The target is the Co-chaperone DjlA N-terminal domain-containing protein from Bacteroidales.

Target sequence: MKSNIKNVAAFLAVAIWADGVYSEEENEMLTDIAEALGIDSATLIQQVQEAVNALEEKDGDAVQEYLIDKASAIEEDDTKKLLQCAIEIVMADNVVTVDEVQVLFDLADAMGGEVEHADVTLMLLDLVKYSPEIEVEF

Starting minibinder sequence: SSPYGHLSKEEHLQLIDDIEAELIRELKRLEGELAREGDGDERERLRQMIKSTKIAIKLVKVMRFLVRAMN

Computed backbone of the complex, before any changes:
């Protein structure tokens, strides 16, 4: 992975913040994510926690600025796999909302590279198809 | 990268409509299979597949709403 671990952690923290739940399941997911990305899991988890704490103090405009700043710093080679990670995080509590999908679209927009809104659409639908426990809320 | 390359808003909405139509056809097929199936593990598998298909249809409607709202 080419991207700076602090920017990766901040990117993932936006997805966790949008989900609204930081639980044991998300720590286990972060361990799996760290392994898949080839980075230290304790370091990733610590950096994600710091970023989530910073996000909790921000209003919506400040969160949007944080999102753009951190997602735009992701290296092009990393964009698709980090988008996949963000989608899995959003689905971790088995509830997908309109607001969460909007955050995923915003993350894809800010990253640039080869990812587009249609990629979010296809990735989300593919994962929901295999996950009958998911609930979708407007 | 996207299997469809770069999509316009109208092309993205058409993709969503096509996916919805396929999901609805799949749902009707599964419901027909459930109606013919007796008791057992196969009924529970069909119920789970029907549930996930209905969830996917709901998600398609969320996606259409958001894509329509974009400039």
């Amino acid at each position: 992975m080419k991207s700076n671990i602090k920017n990766v952690a901040a990117f993932l923290a936006v997805a966790i913040w949008a989900d609204g739940v930081y639980s044991e399941e998300e720590n286990e997911m972060l361990t799996d994510i760290a392994e898949a990305l080839g980075i230290d899991s304790a370091t990733l988890i610590q950096q994600v926690q710091e970023a989530v704490n910073a996000l909790e103090e921000k209003d919506g405009d400040a969160v949007q600025e944080y999102l753009i700043d951190k997602a735009s710093a992701i290296e092009e080679d990393d964009t698709k796999k980090l988008l996949q990670c963000a989608i899995e995080i959003v689905m971790a509590d088995n509830v997908v909302t309109v607001d969460e999908v909007q955050v995923l679209f915003d993350l894809a927009d800010a990253m640039g590279g080869e990812v587009e809104h249609a990629d979010v659409t296809l990735m989300l639908l593919d994962l929901v198809k295999y996950s009958p426990e998911i609930e979708v809320e407007f | 990268s996207s299997p469809y390359g770069h999509l316009s808003k109208e092309e993205h909405l058409q993709l969503i409509d096509d996916i919805e139509a396929e999901l609805i056809r799949e749902l009707k097929r599964l419901e027909g299979e459930l109606a013919r199936e007796g008791d057992g593990d196969e009924r529970e598998r069909l119920r789970q597949m029907i549930k996930s298909t209905k969830i996917a249809i709901k998600l398609v409607k969320v996606m259409r709403f958001l894509v329509r709202a974009m400039n």

All structures and effects here are computed rather than measured, with each outcome drawn from a comparison of predicted interfaces.

The first mutant carries L59V and K61M, both in the binder's second helix. L59 sits against target L124, L125, V128 and V136, while K61 only grazes F138. Predicted affinity is essentially unchanged, so the starting design remains the current lead. M61 now rests on target F138, but the shorter V59 no longer reaches V136, and binder K58 loses its hydrogen bond to the V136 backbone. Gains and losses may be cancelling.

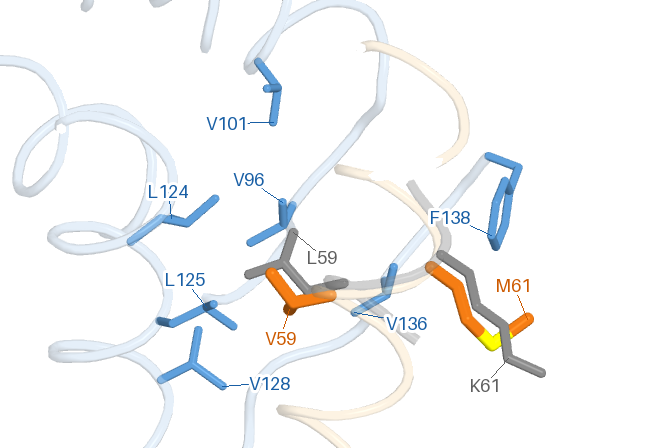
L59V and K61M near target L124, L125, V128, V136 and F138, with old side chains gray, new ones orange and target residues blue. Here and below, any dashes link polar atoms that lie close in one sampled model; the text goes by what most predictions agree on, which may be fewer bonds.

Next come H12L and K51Y. H12, in the first helix, lies against target H117 and A118 and hydrogen-bonds to T121; K51, in the second, touches target P132. Predicted affinity is far lower, and the binder cannot be placed reliably. Leucine has no way to make the T121 bond, a plausible cause, though the tyrosine may contribute.

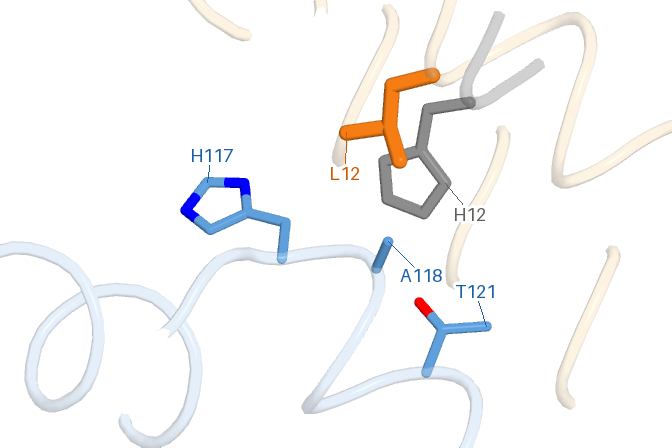
H12L beside target H117, A118 and T121.

L15F enlarges a first-helix residue that brushes target L122, and its partner V62A trims a second-helix residue lying on target V98 and F138. The pair gives lower predicted affinity. There is no trustworthy arrangement to inspect, but alanine could leave that hydrophobic patch poorly covered, or the phenylalanine could be too large for its site.

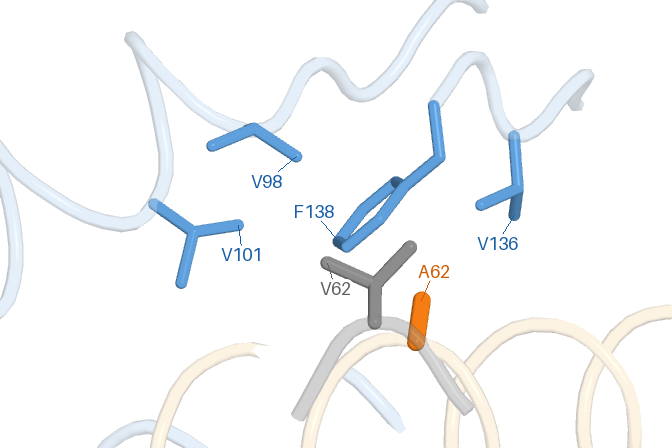
V62A with target V98, V101, V136 and F138.

Toward the end of the second helix, F65R is combined with L66F. F65 skims target V98 and F138, and L66 nestles against V98, V101 and F105. Here predicted affinity is lower, with the docking left uncertain. A charge beside a nonpolar surface and a rigid ring in place of leucine are both reasonable suspects.

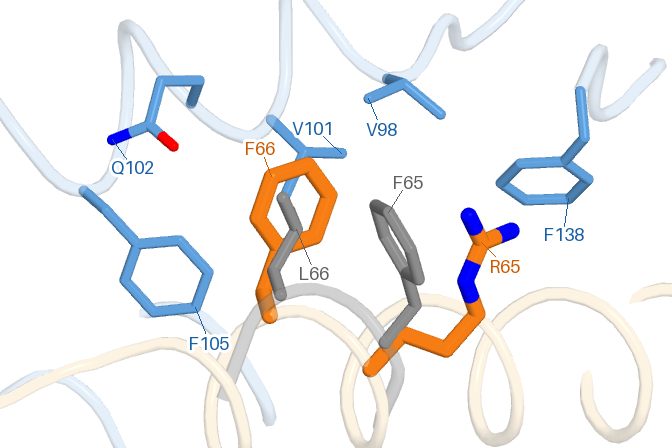
F65R and L66F facing target V98, V101, F105 and F138.

Y4F removes a hydroxyl from the binder's N-terminal loop, where Y4 leans on target L122. It comes with K58A, at a second-helix lysine that touches target V136 and hydrogen-bonds to its backbone. This mutant has lower predicted affinity and no well-defined binding mode. Phenylalanine keeps the ring whereas alanine gives up most of the lysine, so K58A seems the likelier cause.

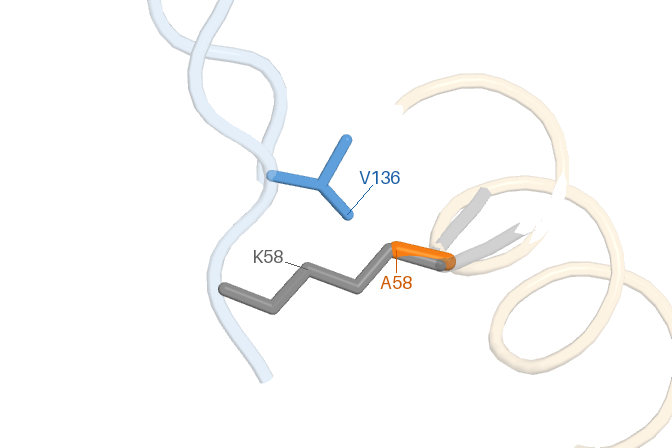
K58A next to target V136.

H12I replaces the histidine bonded to target T121, while V60F enlarges a second-helix valine that contacts target L125. Predicted affinity comes out far lower, and the complex is too uncertain to read. Isoleucine cannot supply the histidine's hydrogen bond, and the new ring may also crowd L125.

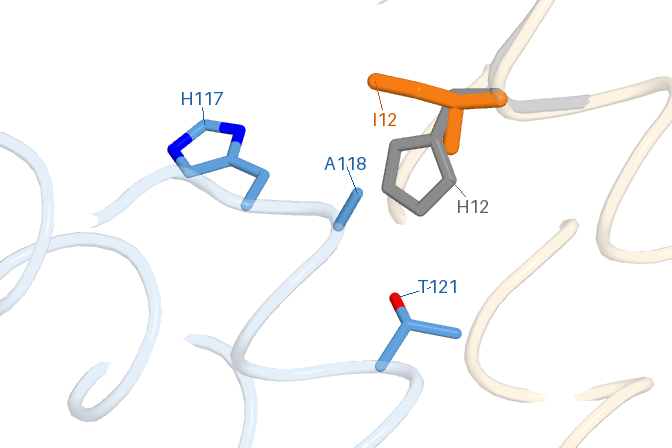
H12I, laid onto the earlier design's pose, with target H117, A118 and T121.

I55S and A56Q change neighbours in the middle of the second helix. I55 lies against target V128, P132 and I134, and A56 scarcely reaches L125 and V128. Predicted affinity is far higher, and this mutant becomes the current lead. S55 hydrogen-bonds to the backbone of target I134. Q56 bonds to the backbone of L125 and extends along L125, V128 and K129, and farther away binder L66 picks up target Q102. The target seems to offer main-chain partners here that isoleucine and alanine could not use, although the gain cannot be divided between the substitutions.

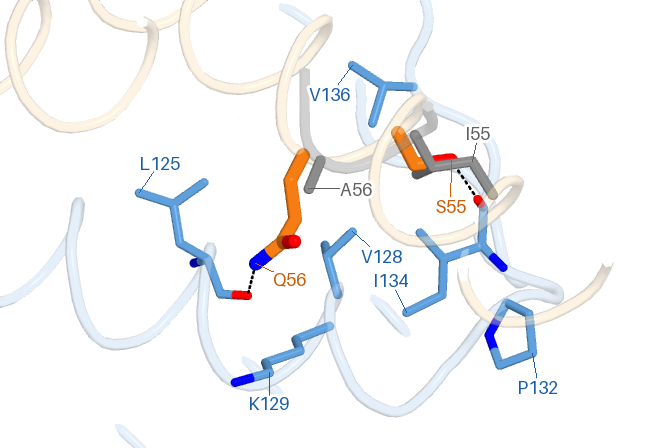
I55S and A56Q among target L125, V128, K129, P132 and I134.

On that background, H12N is paired with V62W. H12 still meets target H117, A118 and T121, and V62 sits among V98, V101 and F138. The result is a far lower predicted affinity, without a dependable placement. Asparagine is polar but may be too short to stand in for histidine, and tryptophan may overfill the valine's site.

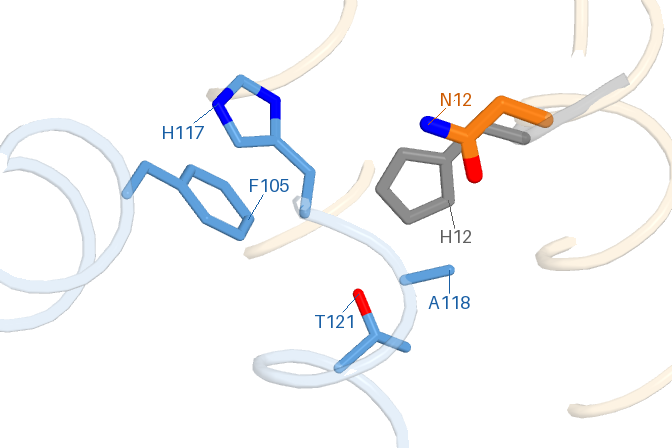
H12N, superimposed on the earlier design's pose, near target F105, H117, A118 and T121.

K61L and M63I both fall in the second helix, where K61 is at the fringe of target F138 and M63 contacts T121 and L124. Predicted affinity is far higher, and both substitutions join the current lead. L61 settles onto target F138. I63 keeps T121 and exchanges L124 for F105, which binder V67 stops touching. Leucine probably suits the aromatic ring better than lysine, and isoleucine may fit with less flexibility to lose than methionine. Since the earlier M61 also reached F138 without a net gain, that contact alone may not be the explanation.

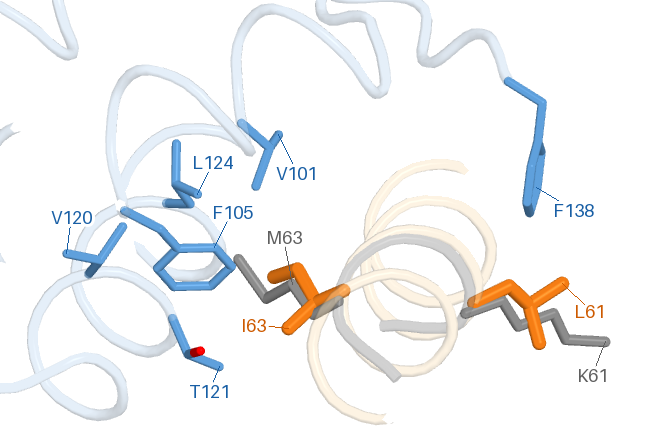
K61L and M63I with target F105, T121, L124 and F138.

L59V returns, now alongside M70H. L59 touches target L124, L125, V128 and V136, and M70, in the binder's C-terminal tail, touches F105 and H117. Predicted affinity hardly moves, and neither substitution is kept. V59 swaps target V136 for V96, while H70 trades the methionine's packing for a hydrogen bond to Q102. Binder K51 and K58 form salt bridges with target E133 and E135, but binder Q48, Q56 and I63 lose some packing, which may offset the polar gains.

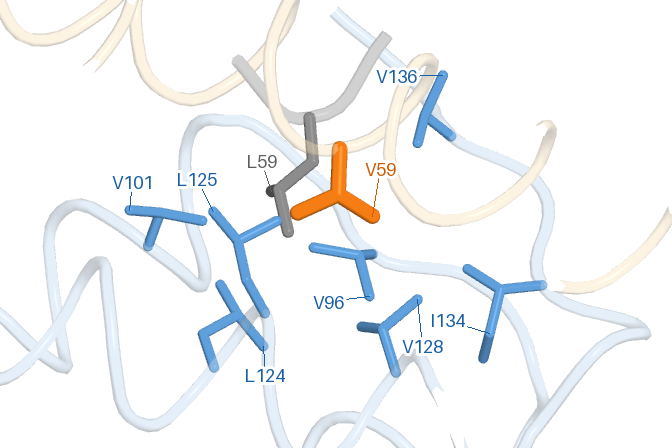
L59V surrounded by target V96, L124, L125, V128 and V136.

S1N alters the binder's first residue, which has only a glancing contact with target K80. There is no appreciable change in predicted affinity, and the current lead stands. Asparagine is just as peripheral, so this position probably contributes little.

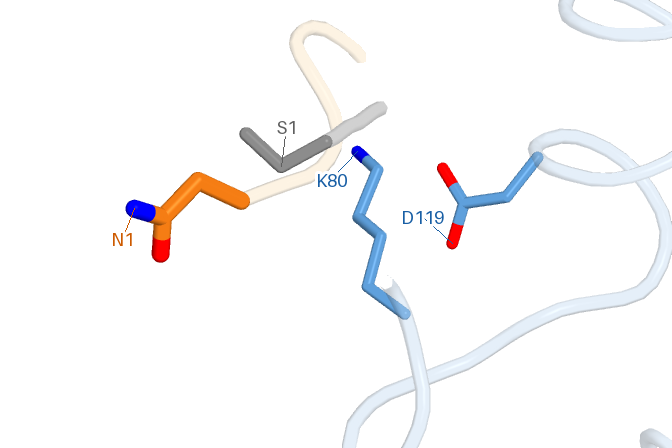
S1N near target K80 and D119.

L66K, on its own, puts a charge where the second-helix leucine meets target V98, V101, Q102 and F105. Predicted affinity is lower. The lysine still lies along V98, Q102 and F105 but loses V101, and new contacts from binder H12 and V67 to F105 do not make up the difference. This largely nonpolar patch likely prefers a compact, uncharged side chain.

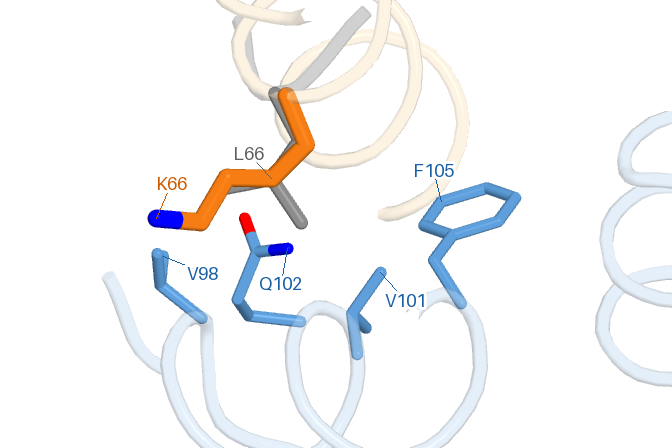
L66K against target V98, V101, Q102 and F105.

H12V and M70V put valine at two positions that both touch target H117; H12 also engages A118 and T121, and M70 reaches F105. Predicted affinity ends up far lower, and no convincing complex emerges. Every replacement of H12 has now fared this way. Each had a different companion substitution, so the case is indirect, but it points to the histidine's shape and hydrogen bond as an anchor.

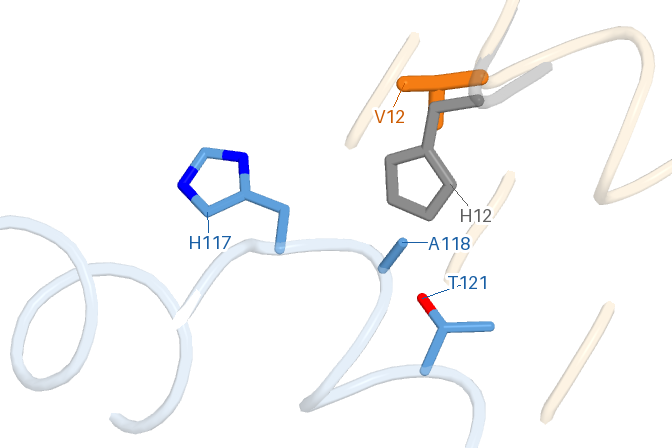
H12V, placed on the earlier design's pose, beside target H117, A118 and T121.

S2K changes a loop serine at the edge of target D119. With it, Q56W replaces the glutamine that bonds to the target L125 backbone and lies along L125, V128 and K129. For this pair, predicted affinity is far lower. K2 touches target E114, and W56 leaves L125 to bond with the V128 backbone. Binder Q48 and K51 come off target P132, and binder S52 loses its bond to the K129 backbone, suggesting that the bulky indole displaces this stretch of helix.

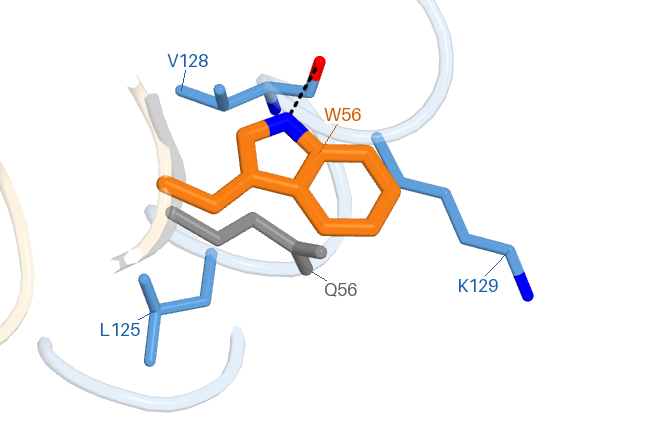
Q56W with target L125, V128 and K129.

Q56R changes the same glutamine alone, at its site against target L125, V128 and K129. Predicted affinity is lower than for the current lead. Arginine preserves the backbone hydrogen bond but no longer packs against L125, and target F105 shifts its contact from binder I63 to V67. The bond alone thus appears insufficient: glutamine's fit probably matters, and a positive charge beside target K129 may be unwelcome.

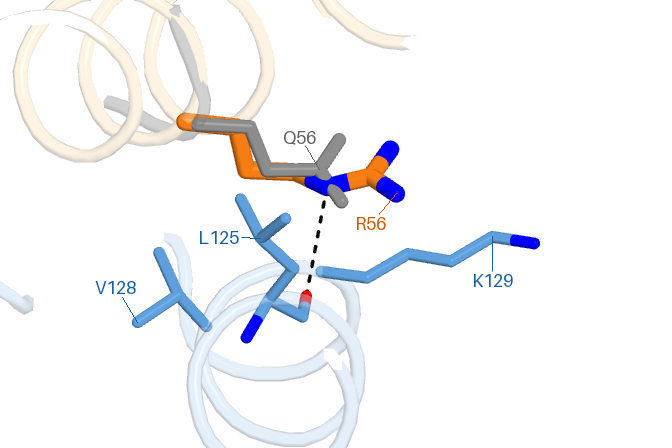
Q56R alongside target L125, V128 and K129.

I16L exchanges isomers at a first-helix position with no consistent target contact. Predicted affinity is higher, and the substitution enters the current lead. L16 only just reaches target T121, so the contacts do not explain the gain. Leucine's greater helix propensity, or better packing within the binder, might be responsible.

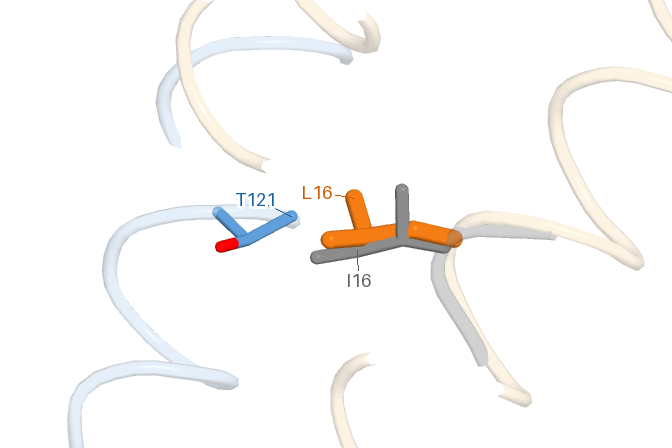
I16L near target T121.

S55Y and K58W introduce aromatic rings at two second-helix residues that hydrogen-bond to the target backbone, S55 at I134 and K58 at V136. Together they leave predicted affinity far lower. Y55 lies on target E135 and V136, and W58 on V136 and F138, but both hydrogen bonds disappear, as does the one from binder Q56 to L125. Added bulk seems a poor exchange for these main-chain interactions.

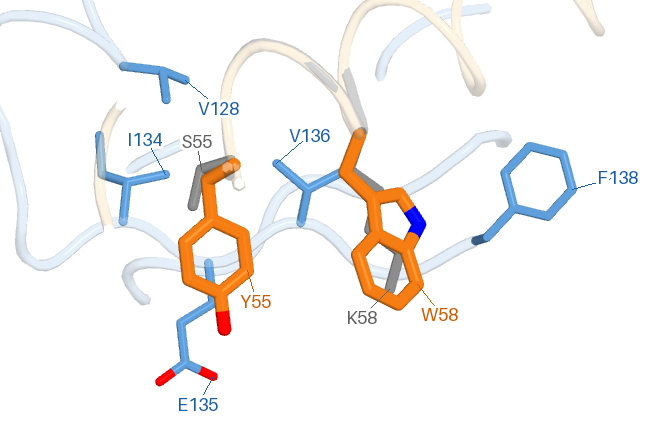
S55Y and K58W along target I134, E135, V136 and F138.

Y4F appears again, this time with L59M. Y4 rests on target L122, and L59 on L124, L125, V128 and V136. Predicted affinity stays about level, so the current lead is retained. F4 keeps L122, and M59 exchanges V128 for V96. Both sites apparently accept similar hydrophobic side chains, which adds to the suspicion that K58A caused the earlier loss when paired with Y4F.

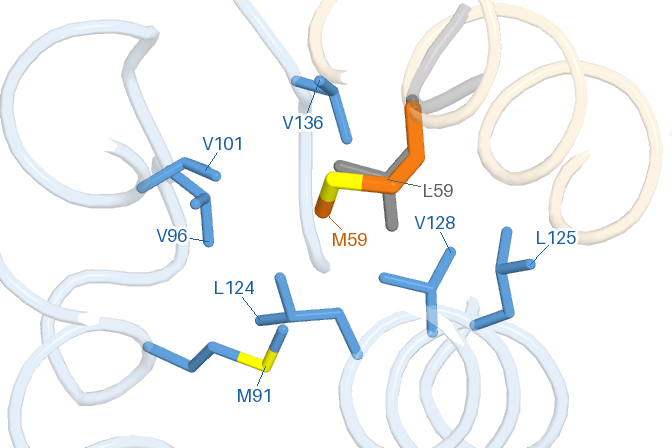
L59M amid target V96, L124, L125, V128 and V136.

H6K replaces a histidine in the N-terminal loop that both touches and hydrogen-bonds to target E116. Predicted affinity is much the same, and the substitution is not carried forward. Lysine stays against E116 without the hydrogen bond; either that bond is worth little or the opposite charges compensate.

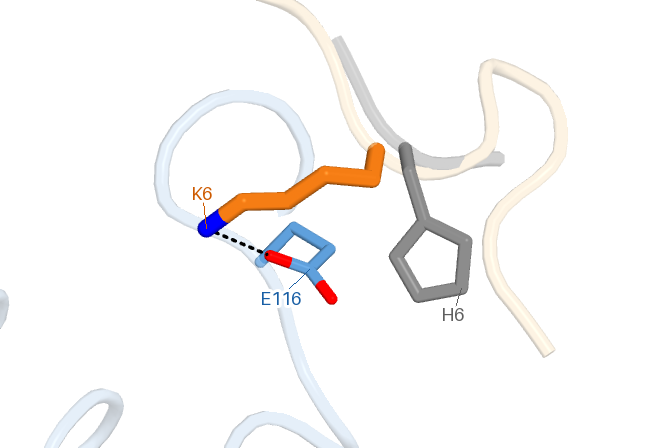
H6K beside target E116.

The best design overall carries I16L, I55S, A56Q, K61L and M63I. Its interface is modelled with confidence, and its predicted affinity is far higher than that of the start.

Final sequence: SSPYGHLSKEEHLQLLDDIEAELIRELKRLEGELAREGDGDERERLRQMIKSTKSQIKLVLVIRFLVRAMN

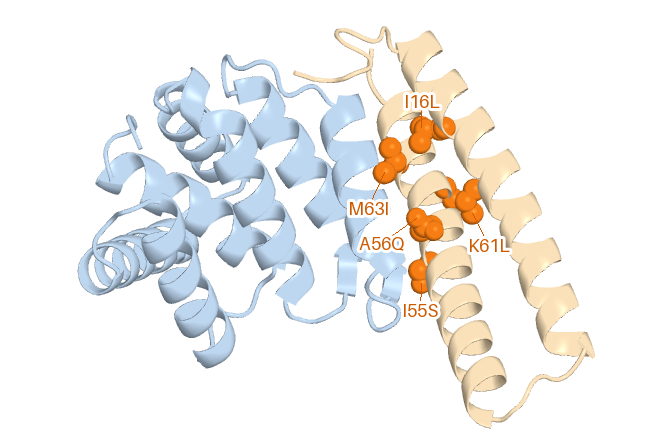
The whole final complex, with the target pale blue, the binder pale orange and side chains that differ from the start as orange spheres.

Against this target, the predictions favor a second helix that combines backbone recognition with hydrophobic packing. Binder S52, S55, Q56 and K58 offer polar side chains to the main chain of target K129, I134, L125 and V136, respectively. Beyond them, medium-sized nonpolar residues are preferred: L59 against target L124, L125 and V128, L61 and V62 around F138, I63 on F105 and T121, and L66 on V98, V101 and F105. In the first helix, the predictions favor histidine at 12, bonded to target T121, and leucine at 16.

Binder positions 1, 4, 6 and 59 appear tolerant of modest changes. The predictions argue against positive charge at 56 or 66 and, on the evidence of paired substitutions, against replacing H12, cutting K58 or V62 back to alanine, or putting large aromatic rings at 55, 56, 58 or 62.